Substitutions in a minibinder against human C2CD3

This site on human C2 domain-containing protein 3 (C2CD3) posed a familiar chemical problem. Its surface mixed nonpolar and polar side chains, so a binder had to bury the former without stripping the latter of their hydrogen bonds. All structures and binding outcomes here were computed from interface models, not measured.

Target sequence: SSGLLDVGLRYRRSPRTAEGVLAARTVSISVQIIRACGLQAAAKALAEREPALQFSATVGVNASVTTHLSFLPQGEQRRTHPVACSFCPEFSHHVEFTCNLVTQHCSGEACFLAELLEFAEVIFAVYHENTKSASDIISIESCKEYLLGVVKVPTKELLIKRSGITGWY

Starting 80-residue minibinder: SEKVLIWVRGDDPEKLWEIAKKVLEEARKLGLEVIVEYDPKTGTLIILVTGDSPEELEKAVELAKEIAEKYGAKVEVYRE

Backbone model:
Amino acid sequence: SSGLLDVGLRYRRSPRTAEGVLAARTVSISVQIIRACGLQAAAKALAEREPALQFSATVGVNASVTTHLSFLPQGEQRRTHPVACSFCPEFSHHVEFTCNLVTQHCSGEACFLAELLEFAEVIFAVYHENTKSASDIISIESCKEYLLGVVKVPTKELLIKRSGITGWY
Amino acid sequence: SEKVLIWVRGDDPEKLWEIAKKVLEEARKLGLEVIVEYDPKTGTLIILVTGDSPEELEKAVELAKEIAEKYGAKVEVYRE
């Protein structure tokens, strides 16, 4: 790919109650979006694709990252704050998805979280955020954000890896 | 309903992964309510068994124990 994203995934149980070891029925899937690099090619491609933006690919992008867990509704996705004017943005962003260990399948049968995680992915979408001030001229064709790239990280190893999953993708 | 907590510990994450898959597969086939949580920090598979009767509860506990012990994992059972 033309860019890399440094992320971490972790599977965390709910805190134990004061009464003992009875586990809660929920867990957290913790996602860290640390940083990106190598966005120069994506910025150049954006500038060529969207000339109306008058975007200068030599300065950097206003990058933000959405995070979506593939078995959750699209409305559950999360977004970092944008990091301005960089080809190597540092996000240092943390997201938690709270999941039930047992959930309802669309067929009405119970579905265990482990079964979902075996084939699921965390989907990261990296965007350039089109910014404007209150004094800027309104452009009819302006979009608020432009896709730079997509990274998909499988979740199945979260079931057994002690430290979770981390690295560049 | 009654609840039993089973802690499964082992040195091999691959074996813990197989235990989790098998417990979930067998529980679904038998209509048993079993919830599996994995704590990667301690390498512990936590199996929560919920039953409406003592007989149903013990059936699910025995299933989970048999699967875990087949893979050589350490098993601890906590009953209320």

Each variant was made from the best design so far, called the parent. Substitutions always refer to the binder, and target residues are labelled as such.

Variant 1. W7Y+I35W put a smaller aromatic on strand 1 and a bulky one on strand 2. The starting design had no reliable docking position, so the old residues had no assignable contacts. The predicted outcome was a binder as poor as the parent. It too lacked a dependable pose, and the parent stayed.

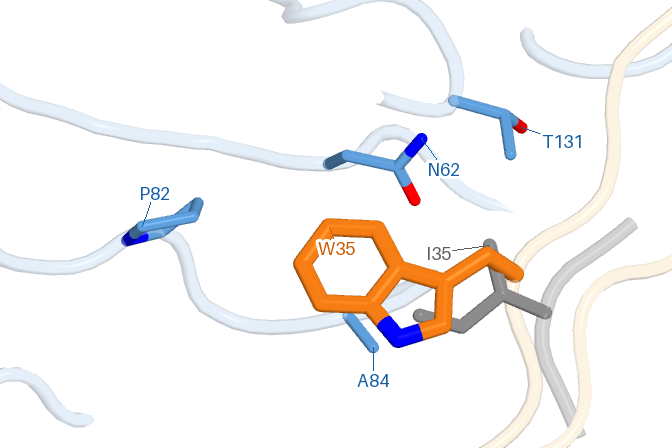
I35W near target N62, P82, A84 and T131, with the old binder laid onto the new pose, the old side chain gray, the new one orange and target residues blue. Dashes in these pictures mark polar contacts in a single prediction; only those that persist from model to model count as bonds in the text.

Variant 2. W7Y+Y78R paired the same tyrosine with a positive charge on strand 4, again with no known contacts to replace. The pair was neutral for predicted binding. The model still could not place the binder convincingly, and neither substitution was kept.

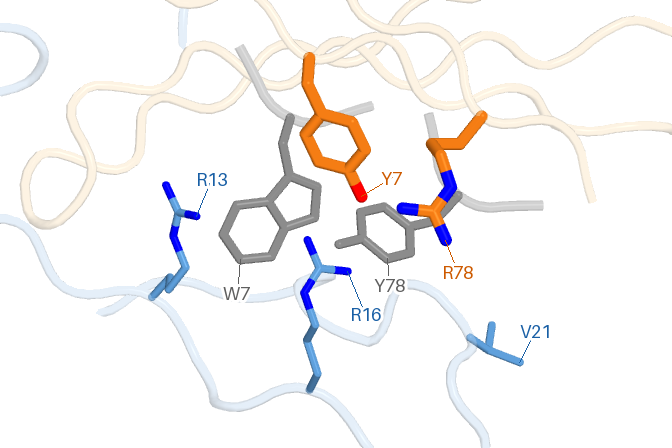
W7Y+Y78R with target R13, R16 and V21.

Variant 3. E33Y+E37T replaced two strand 2 glutamates, neither with an established partner. This variant was predicted to be a far stronger binder and became the parent. In the now defined pose, Y33 lay against target H81 and P82, while T37 met target N130 and T131 and hydrogen-bonded to the latter's backbone. Ring packing, a short hydroxyl side chain and the removal of charges that are costly to bury could all have helped, but the two substitutions were not tested separately.

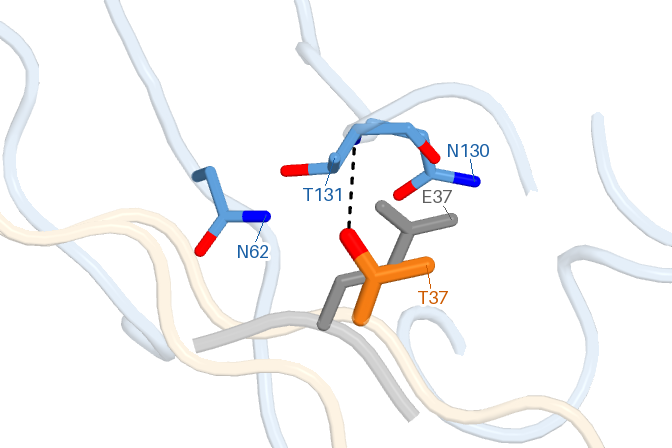
E37T near target N62, N130 and T131, with the old binder laid onto the new pose.

Variant 4. K3L+L45I changed a strand 1 lysine that grazed target I140 and E141, and a strand 3 leucine that rested on target F55. The prediction was a much looser binder, so the parent stayed. The pose became unreliable again. Beta-branched isoleucine may have fitted poorly against target F55, or the lysine's charge may have mattered.

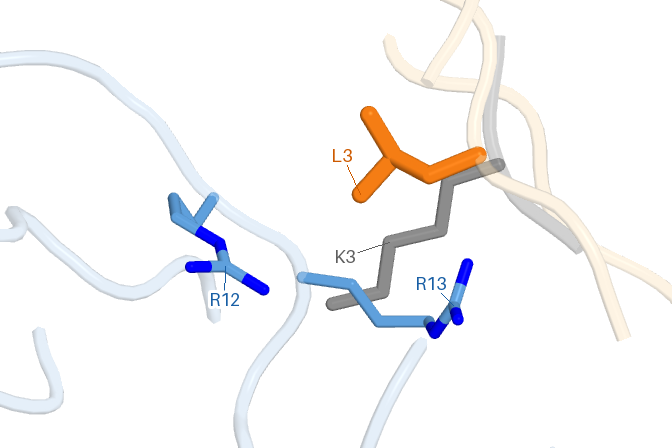
K3L near target R12 and R13, with the old binder superposed on the new pose.

Variant 5. L5F+P13W+L24I altered strand 1, where L5 touched target I140, and helix 1, where P13 had no lasting contact and L24 met target A84 and C85. The set was a predicted upgrade to binding and was carried forward. F5 now lay on target T131, W13 covered target F55, T58 and V59, and I24 kept the leucine's partners. Binder V36 also reached target F55, and binder D39 and I46 reached target A134. An indole covering a largely nonpolar helical patch was a plausible source of the gain, though it was not isolated.

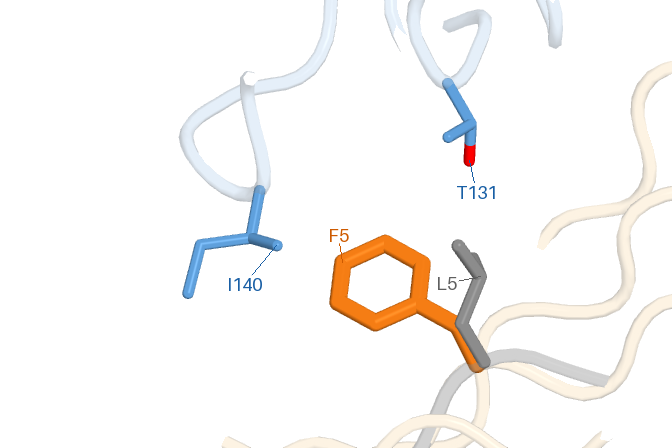
L5F with target T131 and I140.

Variant 6. V4I+W7Y+D12S changed two strand 1 residues and a loop aspartate, of which only W7 touched the target, at A134. The variant was modelled as about equally effective and was not kept. Y7 only brushed target S135 and D136, while I4 and S12 stayed off the interface. Binder D39 and I46 left target A134, but new contacts, including a hydrogen bond from binder K3 to target S142, may have compensated.

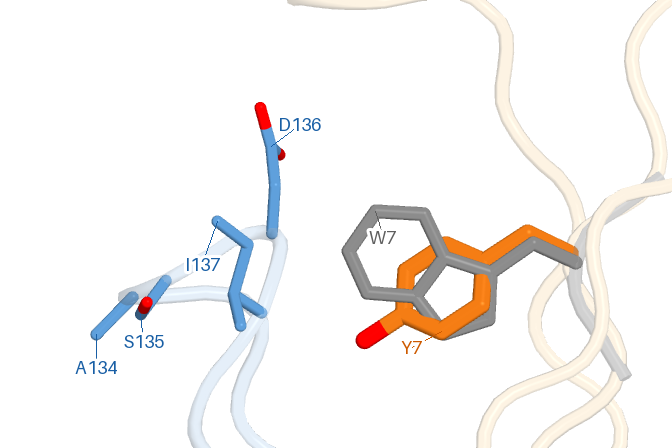
W7Y with target A134, S135, D136 and I137.

Variant 7. V8I+Y78R changed residues on strands 1 and 4 that had no persistent target contact. Predicted binding came out on par with the parent, which stayed. I8 found no partner, while R78 hydrogen-bonded to the backbone of target S135. Other packing rearranged, with binder W13 losing target V59 and binder I35 losing target E129, so gains and losses may have cancelled.

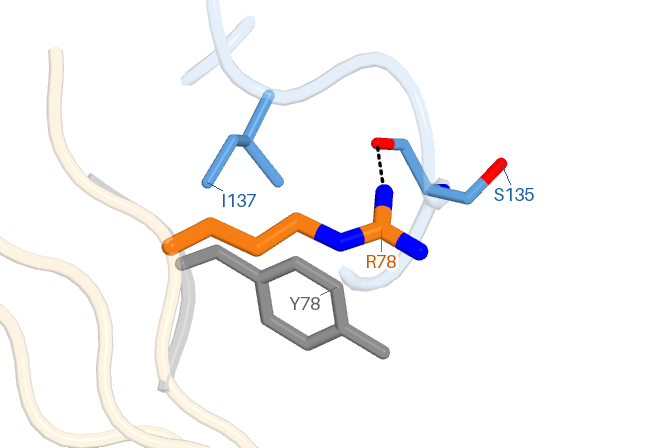
Y78R with target S135 and I137.

Variant 8. V4I+W7Y+D11M replaced the tryptophan on target A134, along with noncontacting V4 and loop residue D11. This was a large downgrade to predicted binding and was dropped. Y7 lay against target A134 and I137, and I4 and M11 made no stable contact. Elsewhere, binder W13 lost target F55 and V59, and binder W17 lost target F55. Uncovering that nonpolar patch could explain the drop, although the contacts did not show why these substitutions caused it.

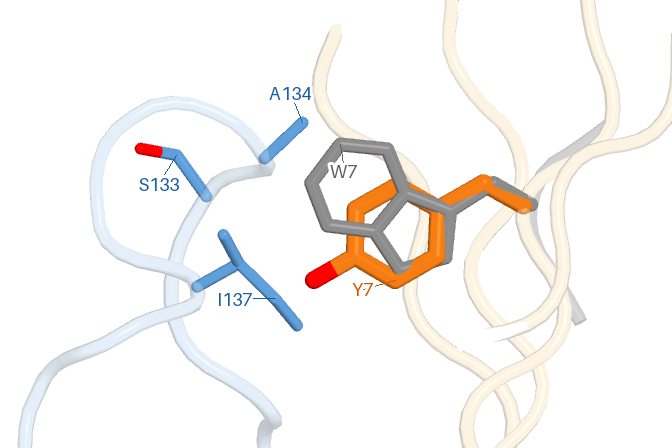
W7Y with target S133, A134 and I137.

Variant 9. V8I+R9E enlarged one strand 1 side chain and reversed its neighbour's charge, both away from steady target contact. The result was computed to bind about as well as the parent and was not retained. Neither new residue engaged the target, which probably explained the tolerance, despite some contact changes elsewhere.

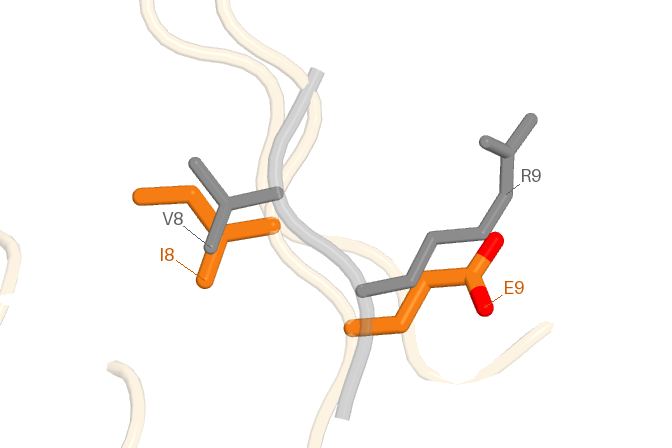
V8I+R9E, with no target residue close enough to draw.

Variant 10. W7Y+D12S again replaced the tryptophan on target A134 and the noncontacting loop aspartate, this time leaving V4 alone. Expected binding was level with the parent, which stayed. Y7 packed against target A134 and hydrogen-bonded to its backbone, while S12 remained out of contact. Binder K3 gained its bond to target S142, and binder D39 and I46 lost target A134. Surface hydrogen bonds compete with water, so these may have added little.

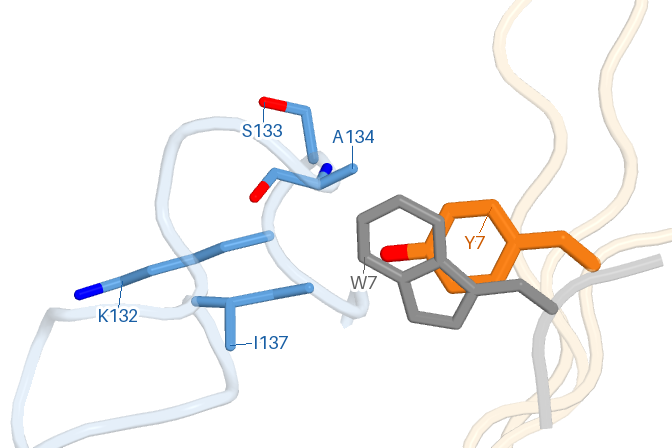
W7Y with target K132, S133, A134 and I137.

Variant 11. W7Y+V8I+D11M+V49I combined earlier substitutions with a new one on strand 3. Among the old residues, only W7 had a target partner, A134. The combination was a slight predicted upgrade and became the parent. None of the new residues held a target contact, and binder D39 lost target A134, so contacts did not explain the gain. Subtle repacking within the binder was one possibility. W7Y and D11M had also appeared in variant 8, so that pair was not unfavorable in every context.

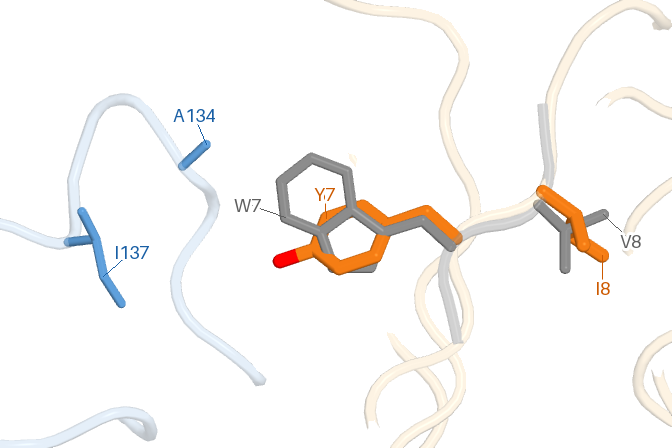
W7Y+V8I with target A134 and I137.

Variant 12. W13M+D39T replaced the helix 1 tryptophan on target F55 and V59, and a strand 2 aspartate that skimmed target S133. The variant was predicted to be a roughly equal binder and was not kept. The pose shifted, with M13 retaining only target F55 and T39 meeting target E141. Binder Y7 hydrogen-bonded to target S133 and binder K41 reached target I140, perhaps offsetting the smaller side chain at position 13.

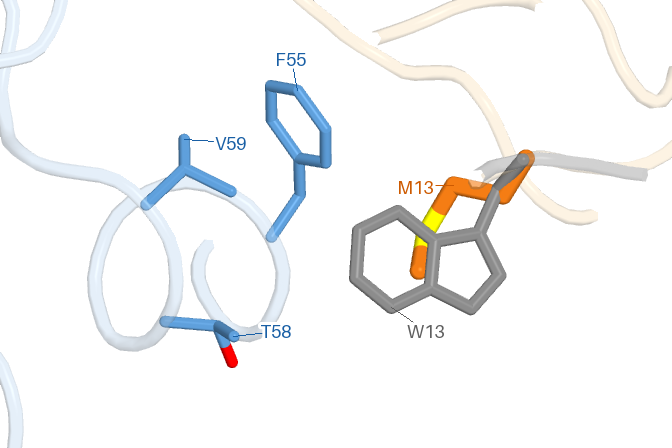
W13M with target F55, T58 and V59.

Variant 13. V4I+D12S+Y78R changed strand 1, loop and strand 4 residues that lacked regular target contacts. The computed outcome was on par with the parent, which stayed. The new residues were similarly uninvolved, probably explaining the result, and R78 did not repeat its hydrogen bond from variant 7.

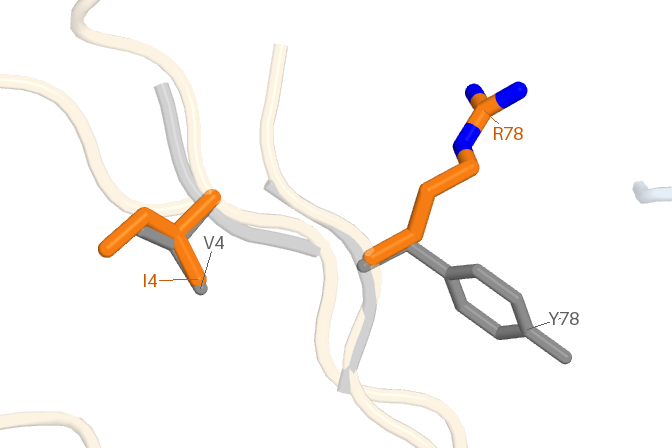
V4I+Y78R, with no target residue near enough to show.

Variant 14. W17S replaced a helix 1 tryptophan that sat against target F55, V59 and C85. It amounted to a large downgrade in predicted binding and was discarded. S17 still touched target F55 and V59 but no longer reached C85. The pose shifted, pulling binder W13 off target V59 and binder Y33 off target P82. A small polar serine probably could not replace the indole's broad nonpolar surface, and here the loss could be assigned to a single substitution.

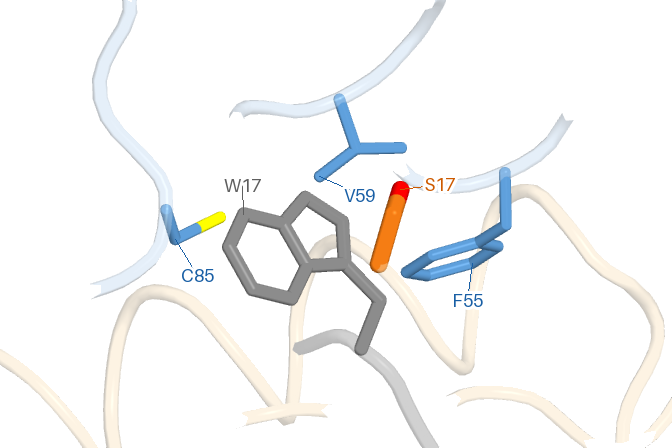
W17S with target F55, V59 and C85.

The best design was variant 11, predicted to bind far better than the start and with a confidently modelled interface. It carried L5F+W7Y+V8I+D11M+P13W+L24I+E33Y+E37T+V49I.

Final sequence: SEKVFIYIRGMDWEKLWEIAKKVIEEARKLGLYVIVTYDPKTGTLIILITGDSPEELEKAVELAKEIAEKYGAKVEVYRE

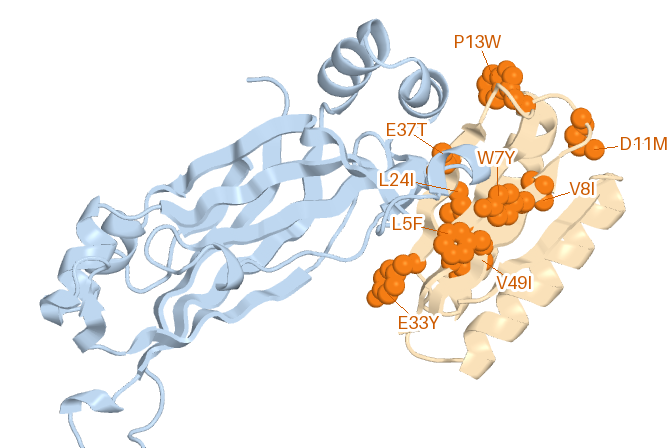
The whole final complex, with the target pale blue, the binder pale orange and side chains that differ from the start as orange spheres.

Overall, the predictions favored broad hydrophobic cover of target F55, V59, A84 and C85. Binder W17 had the clearest support, with W13, I24, V34, V36, Y38 and L45 sharing that surface. Methionine was tolerated at position 13 alongside D39T. On strand 2, the favored arrangement was an aromatic at 33 against target H81 and P82, and a small hydrogen-bonding residue at 37 against target T131. Between them, binder I35 met target N62, P82 and E129, and the backbone of binder V36 hydrogen-bonded to target N62. Binder F5 and I46 added nonpolar packing on target T131, and binder K3 bonded to target S142.

The predictions argued against a small polar residue at binder position 17, the glutamate pair at 33 and 37, K3L+L45I, and combinations that drew the helix 1 tryptophans off target F55. Extra hydrogen bonds to target S133, A134 or S135 came with no clear predicted benefit.